# Reading a nanobody interface on the bacterial protease Prp

The binder covers a stretch of helix on Prp, a bacterial ribosomal processing cysteine protease, together with the neighboring strands and loops. This surface mixes small and hydrophobic residues with polar and acidic ones.

Target sequence: MIDIQFQSEGSNIMSVTITGHADAGPYGYDIVCSAVSALSIGTVNSLSEIAEIHLDVNSAEESGGYLKFTIPTDITQKQMETSQILLKSLQLSLNSIEEEYSEYVNINSL

Starting nanobody: QVQLQESGGGLVQPGGSLRLSCAASGSLFLIYIMGWYRQTPGNQRELVATIRSSGRTNYADSLKGRFTISRENAENTVYLQMNSLKPEDTAIYYCKYYTEFLGIEVLAYWGQGTQVTVSS

The predicted pose of the binder on its target:
């Protein structure tokens, strides 16, 4: 099971937490791992390069099954707006994956 | 895009040492792994060593103790120190730059390779 949590302040997504296991699983689990890892890592890189923010990122490199990233509070309005576009794009994509692969993915928003 | 520039290969006698370097440039990732792989003709590329953006290292079991991977303070260049070289270490050595999450390798880039030849 891959667990995804979006944490918001008002209408702004402020952090994303993704947990799962790095070991090989059923074929459907491995497909979802490929999609989620590409989207999440791609979004982290896009936040850094496109929104130009210094993202707070925590990962459990030994297990490879934990990623949390948090939007810093000391950024410009333009940086926040760009970040929200990228994060809402991630959320839209992950919701579509959950709809097809609900046995492998669970998404919560707080 | 990420570009990798390898250097330091060459001809060396058995028992000698070489230091390979790999400089990464371009749109670098926030979370990444750099490493060295090697390949002999007719075989797949095999792991030599990796270093994560955190500084954590990993080595192929057979090479532990003879080879050391390290990173320069600037964090965009990694080195492979190869000591006590043997003829079986003869191979093309490739630098790799990638990330990994949920057991999945993402956005991998390879260098062009540098030849290491261990012969008297």
């Amino acid at each position: 099971m891959i667990d995804i949590q979006f944490q918001s302040e008002g209408s702004n997504i402020m952090s994303v937490t993704i947990t799962g296991h790095a070991d090989a699983g059923p074929y459907g689990y491995d497909i979802v791992c490929s999609a989620v890892s590409a989207l999440s890592i791609g979004t982290v890189n896009s936040l850094s390069e496109i929104a130009e923010i210094h993202l707070d990122v925590n990962s459990a490199e030994e297990s490879g099954g934990y990623l949390k990233f948090t939007i810093p509070t000391d950024i410009t309005q333009k940086q926040m707006e760009t970040s929200q576009i990228l994060l809402k794009s991630l959320q839209l994509s992950l919701n579509s994956i959950e709809e097809e692969y609900s046995e492998y993915v669970n998404i919560n928003s707080l | 895009q990420v570009q990798l520039q390898e250097s330091g290969g060459g001809l060396v006698q058995p028992g000698g040492s070489l230091r390979l370097s790999c400089a990464a440039s371009g749109s670098l990732f926030l979370i990444y792994i750099m490493g060295w792989y090697r390949q002999t003709p007719g075989n797949q590329r095999e792991l030599v060593a990796t270093i994560r953006s955190s500084g954590r290292t990993n080595y192929a079991d057979s090479l532990k103790g003879r080879f050391t991977i390290s990173r320069e303070n600037a964090e965009n260049t990694v080195y492979l120190q190869m000591n006590s070289l043997k003829p079986e270490d003869t191979a093309i050595y490739y630098c790799k730059y990638y990330t990994e999450f949920l057991g999945i390798e993402v956005l991998a880039y390879w260098g062009q390779g540098t030849q290491v030849t261990v012969s008297s």

All structures and outcomes here are predicted by computation, and none has been checked by experiment. Numbering runs sequentially along each chain, without an antibody scheme. Edited residues always belong to the nanobody, and the residues they touch belong to the target. Each variant is compared with the parent sequence, the best design up to that point.

## 1. Ser54Gly and Leu107Phe

Ser54 in CDR2 hydrogen-bonds to target Glu61, and Leu107 in CDR3 grazes target Asn45. What do Ser54Gly and Leu107Phe do together?

Result: Computed binding goes up, and this becomes the parent sequence. Gly54 has no steady contact, but Phe107 packs on Ile41 and Gly42, and binder Phe101 gains a backbone hydrogen bond to target Ser37. The ring's coverage of the helix plausibly helps, though neither edit is tested alone.

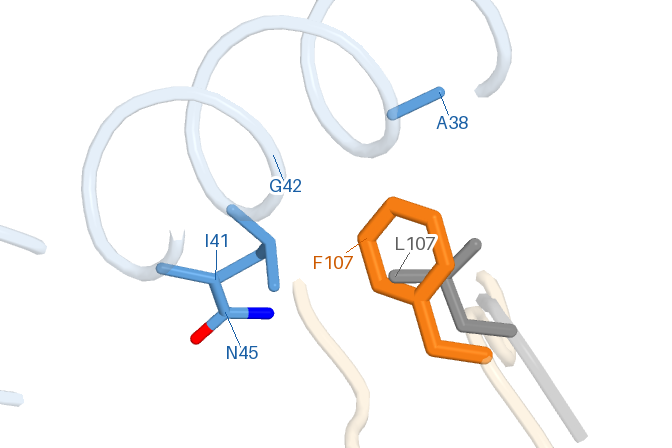
Leu107Phe near target Ala38, Ile41, Gly42 and Asn45, with the old side chain gray, the new one orange and target residues blue. Each close-up shows one of several predicted models, with close polar atoms joined by dashes; the text counts only contacts that most of the models share.

## 2. Leu102Val and Gly103Ser

In CDR3, Leu102 packs on target Gly20, Cys33 and Val36 and forms a backbone-to-backbone hydrogen bond with Gly64. Gly103 brushes Ala22. How do Leu102Val and Gly103Ser fare?

Result: Computed binding goes down sharply, and no reliable pose emerges. Valine may be too short for leucine's place, or the loop may need glycine's flexibility.

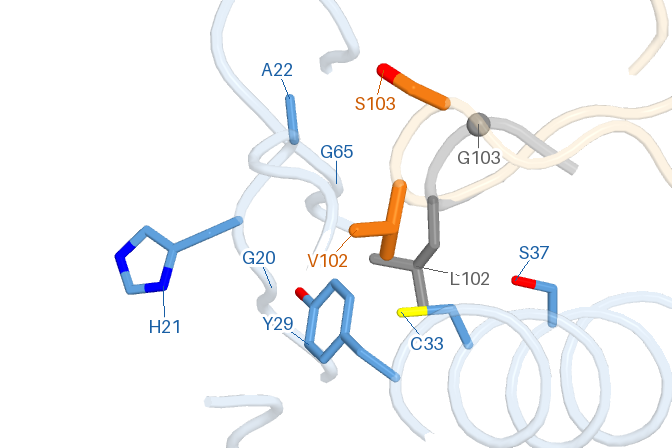
Leu102Val and Gly103Ser near target Gly20, His21, Ala22 and Cys33.

## 3. Phe29Tyr and Leu102Thr

Phe29 in CDR1 rests on target Asn45, while Leu102 lies against Gly20, Cys33 and Val36. What follows from Phe29Tyr with Leu102Thr?

Result: The complex becomes uncertain, and computed binding goes far down. Threonine is short and polar, probably a poor match for leucine's largely hydrophobic surroundings, although the tyrosine may contribute.

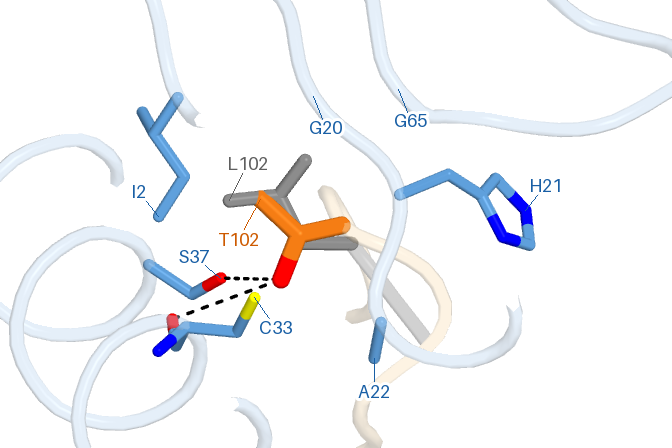
Leu102Thr near target Ile2, Gly20 and Cys33.

## 4. Ile31Trp and Phe101Asp

Ile31 in CDR1 touches target Val57. Phe101 in CDR3 nestles among Ile18, Ser37, Ile41, Gly64, Gly65, Tyr66 and Leu67. What is the effect of Ile31Trp with Phe101Asp?

Result: Down goes computed binding, by a wide margin and without a dependable pose. Burying a carboxylate among hydrophobic side chains is likely costly, and tryptophan may also crowd its site.

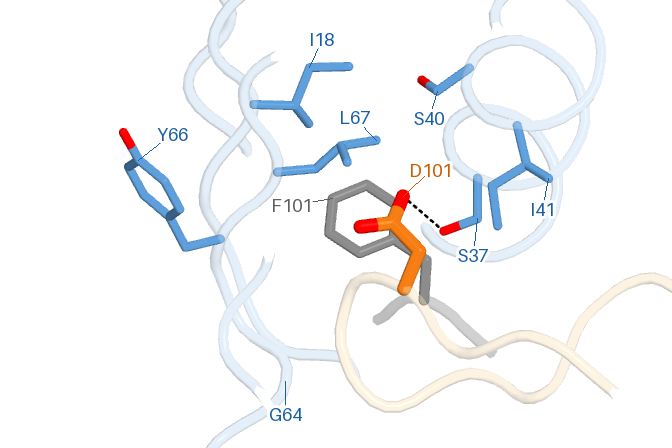
Phe101Asp near target Ile18, Ile41, Tyr66 and Leu67.

## 5. Phe29Lys and Arg56Met

Phe29 contacts target Asn45, and Arg56 in CDR2 lies against Glu62. Where do Phe29Lys and Arg56Met lead?

Result: Computed binding holds level, so the parent sequence stays. Lys29 forms a salt bridge with Glu49, and Met56 packs on Glu61 and Glu62, with a backbone hydrogen bond to Glu61. These gains may be offset by the loss of the Phe101 bond to target Ser37 and the Phe107 contact with target Gly42.

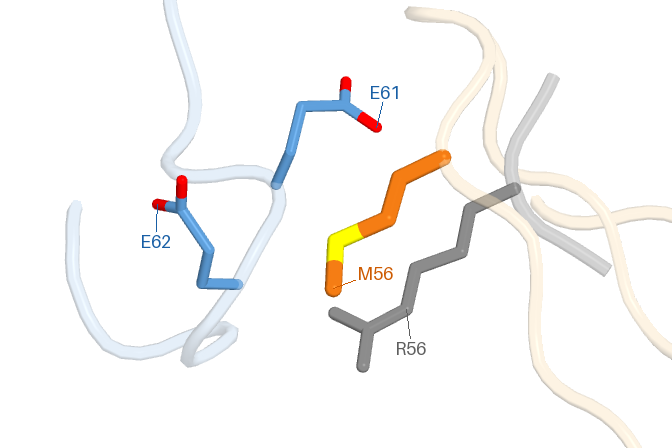
Arg56Met beside target Glu61 and Glu62.

## 6. Leu28Lys and Arg56Lys

Leu28 in CDR1 only skims target Glu49, while Arg56 packs on Glu62. Do Leu28Lys and Arg56Lys change the picture?

Result: There is little change in computed binding, and neither edit is kept. Lys28 makes a backbone hydrogen bond to Glu49, and binder Leu30 settles on target Val44 and Ser48, but Lys56 hardly reaches Glu61 or Glu62. Small gains and losses may cancel.

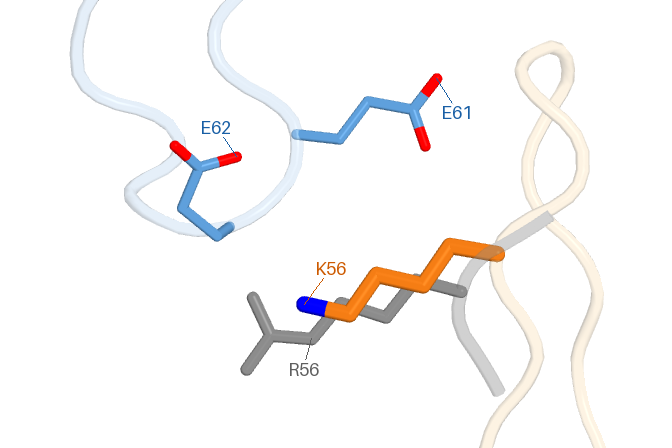
Arg56Lys beside target Glu61 and Glu62.

## 7. Phe29Arg and Leu102Val

Phe29 sits on target Asn45, and Leu102 on Gly20, Cys33 and Val36. What comes of Phe29Arg with Leu102Val?

Result: Computed binding goes down steeply, with no trustworthy pose. Position 29 has already accepted a positive charge, while both variants with Val102 lose their pose, so valine is the likelier cause.

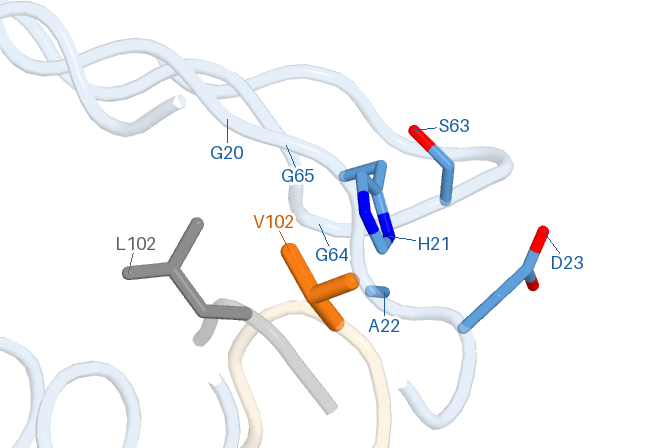
Leu102Val, laid onto the parent's pose, near target Gly20, His21, Ala22 and Gly64.

## 8. Leu30Arg and Arg56Tyr

Leu30 in CDR1 lightly touches target Val44, Leu55 and Val57, and Arg56 meets Glu62. How does Leu30Arg with Arg56Tyr compare?

Result: Computed binding stays about the same, as does the choice of parent. Arg30 packs on and hydrogen-bonds to His54, Tyr56 keeps the Glu62 contact, and binder Leu102 gains target Ile2. A new hydrogen bond may bring little when water can supply an equivalent.

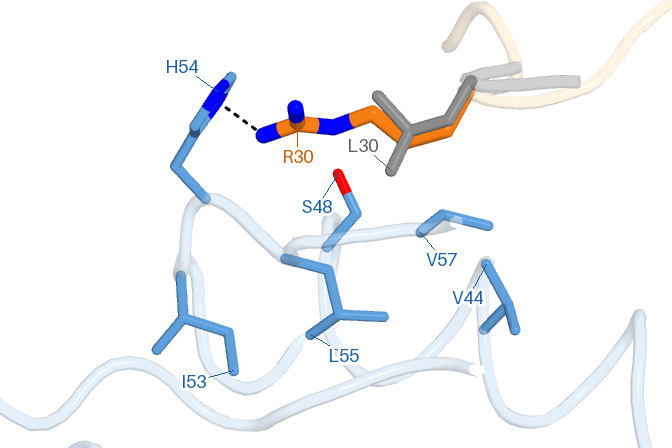
Leu30Arg near target Val44, His54, Leu55 and Val57.

## 9. Arg56Thr and Val106Ile

Arg56 rests against target Glu62, and Val106 in CDR3 covers Ser37, Ala38 and Ile41. What about Arg56Thr with Val106Ile?

Result: The pair leaves computed binding essentially unchanged and is set aside. Thr56 hydrogen-bonds to Glu61. Ile106 keeps Ser37 and Ile41 but not Ala38, and binder Ile104 loses target Ser37. The extra methyl group seems to rearrange packing without improving it.

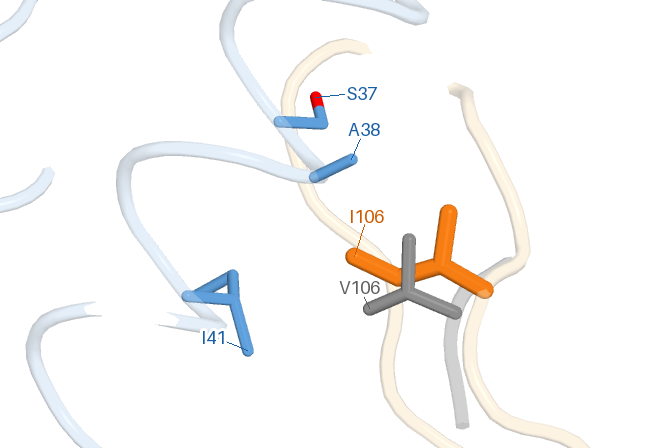
Val106Ile against target Ser37, Ala38 and Ile41.

## 10. Arg52Pro and Thr99Arg

Arg52 in CDR2 packs on target Glu61, and Thr99 in CDR3 on Ile41. What happens with Arg52Pro and Thr99Arg?

Result: Computed binding goes a long way down. Both new residues keep those partners, but binder Val106 loses target Ser37 and Ile41. A bulky arginine may push CDR3 off the helix, or proline may distort CDR2.

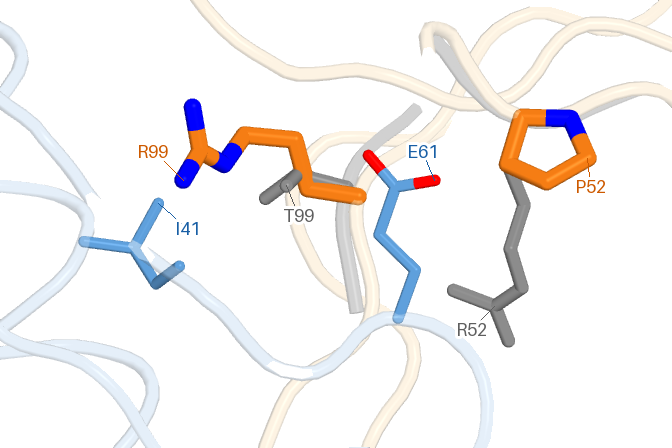
Arg52Pro and Thr99Arg with target Glu61 and Ile41.

## 11. Gly103Ile and Phe107Val

Gly103 just reaches target Ala22, and Phe107 covers Ile41 and Gly42. What do Gly103Ile and Phe107Val bring?

Result: No clear binding arrangement remains, and computed binding goes down heavily. A side chain at 103 may strain the loop, while valine offers the helix less surface than a ring.

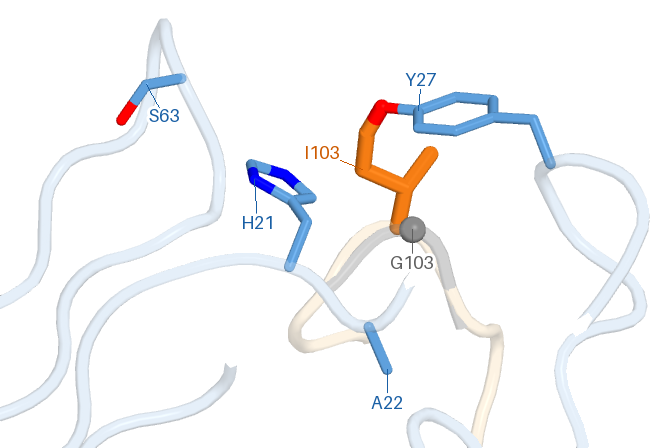
Gly103Ile near target His21, Ala22, Tyr27 and Ser63.

## 12. Phe101Tyr and Gly103Tyr

Phe101 occupies the pocket by target Ile18, Ile41 and Leu67, with Gly103 near Ala22. How do Phe101Tyr and Gly103Tyr perform?

Result: Computed binding goes far down, and the pose is unresolved. The pocket may not accommodate a hydroxyl, but the loss of glycine could equally explain this.

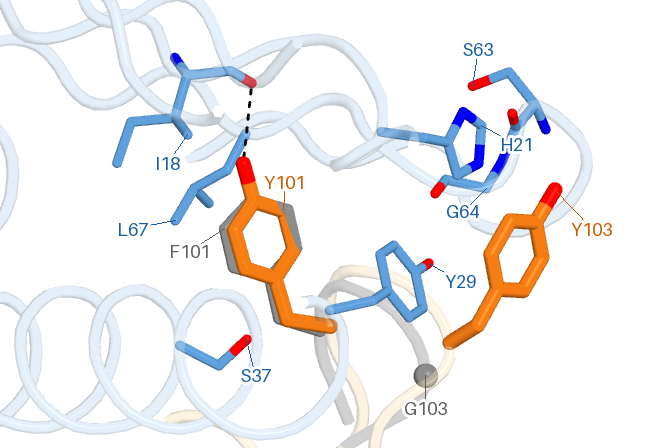
Phe101Tyr and Gly103Tyr near target Ile18, His21, Tyr29 and Leu67.

## 13. Arg56Ile and Ile104Leu

Arg56 touches target Glu62, and Ile104 in CDR3 packs on Cys33, Ser34 and Ser37. What is expected of Arg56Ile with Ile104Leu?

Result: The edits send computed binding sharply down. Ile56 keeps Glu62, and binder Leu102 gains target Ile2, while Leu104 trades Ser37 for Asp30. Since position 56 has been tolerant, suspicion falls on leucine's shape and its approach to an acidic residue.

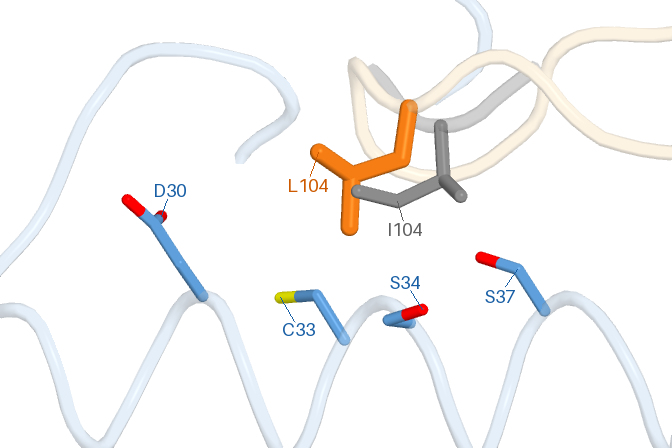
Ile104Leu near target Asp30, Cys33, Ser34 and Ser37.

## 14. Phe101Met and Gly103Met

Phe101 contacts target Ile18, Ile41 and Leu67 among others, and Gly103 grazes Ala22. What follows from Phe101Met and Gly103Met?

Result: Computed binding goes down greatly, leaving no credible pose. Flexible methionine may replace a flat ring poorly. Every replacement of Gly103 has also lost the pose, though always alongside another edit.

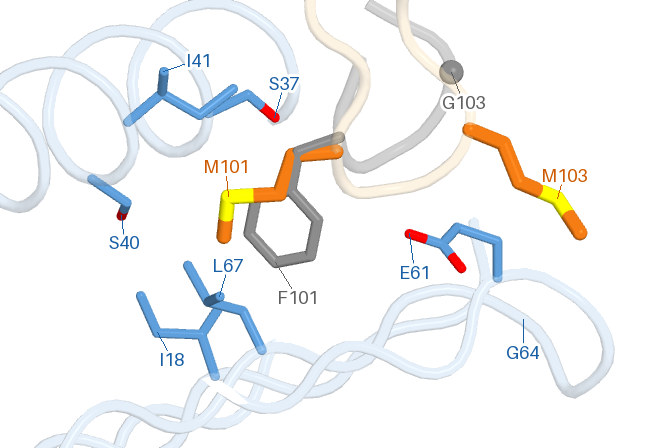
Phe101Met and Gly103Met, shown with target Ile18, Ile41, Gly64 and Leu67.

## 15. Leu30Val and Arg52Thr

Leu30 sits loosely by target Val44, Leu55 and Val57, and Arg52 packs on Glu61. What do Leu30Val and Arg52Thr change?

Result: Up goes computed binding, and both edits enter the parent sequence. Val30 packs on Val44 and Val57 and makes a backbone hydrogen bond to Asn45, while Thr52 has no persistent contact in this model. The shorter valine may let CDR1 sit closer, though the credit cannot be divided.

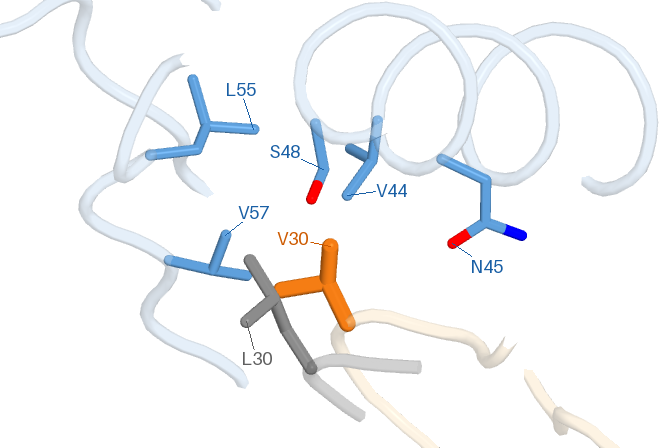
Leu30Val near target Val44, Asn45, Leu55 and Val57.

## 16. Thr99Ser and Ile104Ser

Thr99 packs on target Ile41, and Ile104 on Cys33, Ser34 and Ser37. How do Thr99Ser and Ile104Ser fare?

Result: Computed binding goes up, making this the parent sequence. Ser99 only brushes Ile41, Ser104 packs on Ser34 and hydrogen-bonds to its backbone, and binder Val106 gains contact with target Ala38. Together, the smaller side chains may let CDR3 settle against the helix.

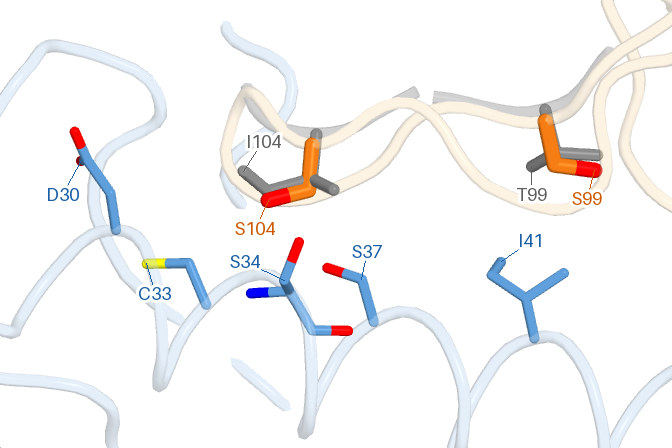
Ile104Ser and Thr99Ser near target Cys33, Ser34, Ser37 and Ile41.

## 17. Ser27Asn and Ser104Leu

Ser27 in CDR1 skims target Glu49, and Ser104 bonds to the backbone of Ser34. What comes of Ser27Asn with Ser104Leu?

Result: Computed binding goes down by a large amount. Asn27 packs on Glu49, and Leu104 touches Cys33 and Ser34 but lacks the hydrogen bond. Leu104 now appears in two much poorer variants, which suggests that it fits badly.

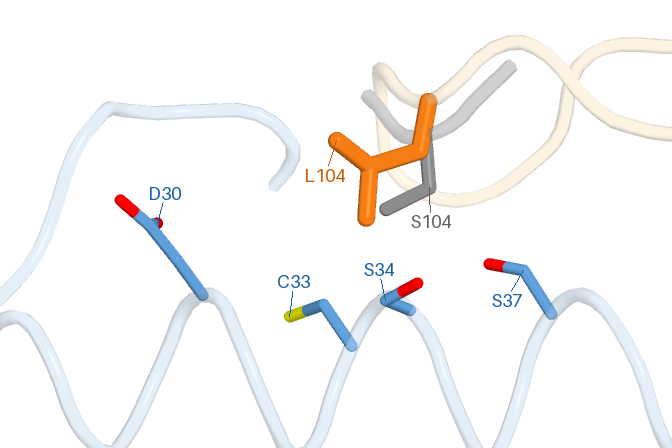
Ser104Leu near target Asp30, Cys33, Ser34 and Ser37.

## 18. Ser99Val and Phe101Val

Ser99 lightly contacts target Ile41, and Phe101 reaches across the pocket from Ile18 to Tyr66. What is the effect of Ser99Val and Phe101Val?

Result: This pair takes computed binding far down. Val99 packs on Ile41. Val101 keeps Ser37, Ile41 and Leu67 but loses Ile18 and Gly64 through Tyr66. Binder Leu102 shifts from target Ile2 toward Ile18 and Thr19, and binder Val30 and Gly54 lose backbone hydrogen bonds. An underfilled pocket probably unsettles the wider interface.

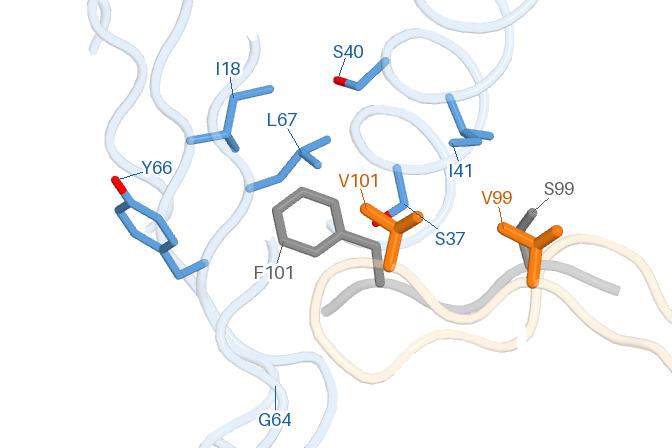
Phe101Val and Ser99Val near target Ile18, Ile41, Tyr66 and Leu67.

## 19. Arg56Glu and Leu102Ile

Arg56 lies against target Glu62. Leu102 packs on Ile2, Gly20, Cys33, Val36 and Gly65 and bonds to the Gly64 backbone. Where do Arg56Glu and Leu102Ile lead?

Result: Computed binding goes down, so the parent sequence stands. Ile102 keeps all of leucine's contacts, whereas Glu56 places a negative charge near Glu62. Repulsion is the likelier explanation, though a cost from isoleucine is not excluded.

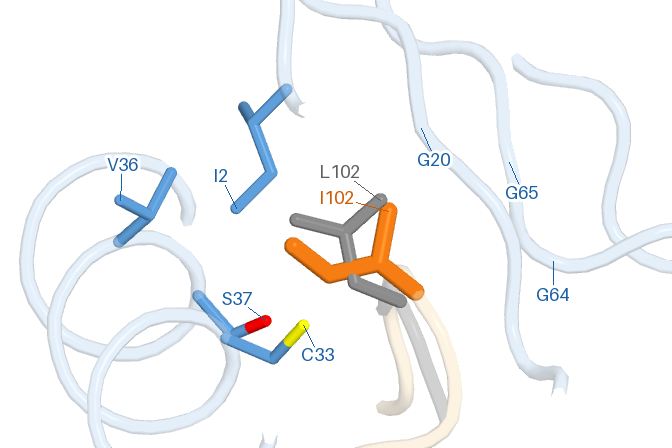
Leu102Ile near target Ile2, Gly20, Cys33, Val36 and Gly64.

## The best design and what the target asks for

Variant 16 is the best overall, carrying Leu30Val, Arg52Thr, Ser54Gly, Thr99Ser, Ile104Ser and Leu107Phe. Its computed binding is far above that of the start, and its interface is predicted with confidence. In this model, Thr52 and the Gly54 backbone both hydrogen-bond to target Glu61.

Final sequence: QVQLQESGGGLVQPGGSLRLSCAASGSLFVIYIMGWYRQTPGNQRELVATITSGGRTNYADSLKGRFTISRENAENTVYLQMNSLKPEDTAIYYCKYYSEFLGSEVFAYWGQGTQVTVSS

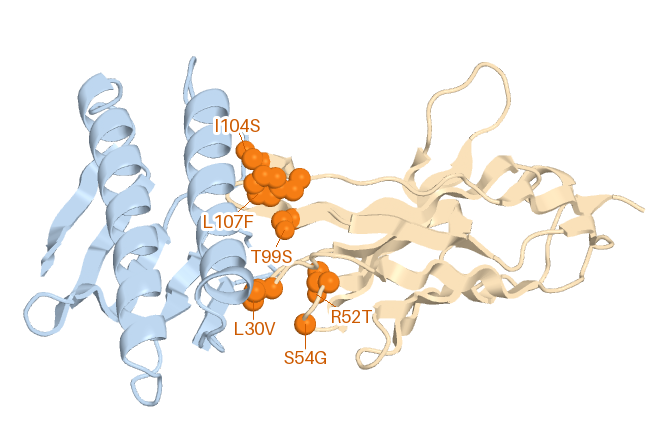
The final complex, with the target pale blue, the binder pale orange and the side chains that differ from the start as orange spheres.

The predictions favor an interface carried by CDR3: Phe101 in the pocket by target Ile18, Ile41 and Leu67, Leu102 against target Cys33 and Val36, and glycine at 103. Along the helix, they favor small serines at binder positions 99 and 104, with Val106 and aromatic Phe107 covering target Ile41. A compact Val30 suits target Val44 and Val57, and Thr52 with Gly54 suits the loop around target Glu61. Binder positions 28, 29 and 56 show some tolerance.

Because all edits come in pairs, individual preferences remain inferences. The predictions argue against replacing Phe101 or Gly103, shortening Leu102, or placing leucine at 104, arginine or valine at 99, proline at 52, or a negative charge at 56 beside the target's glutamates.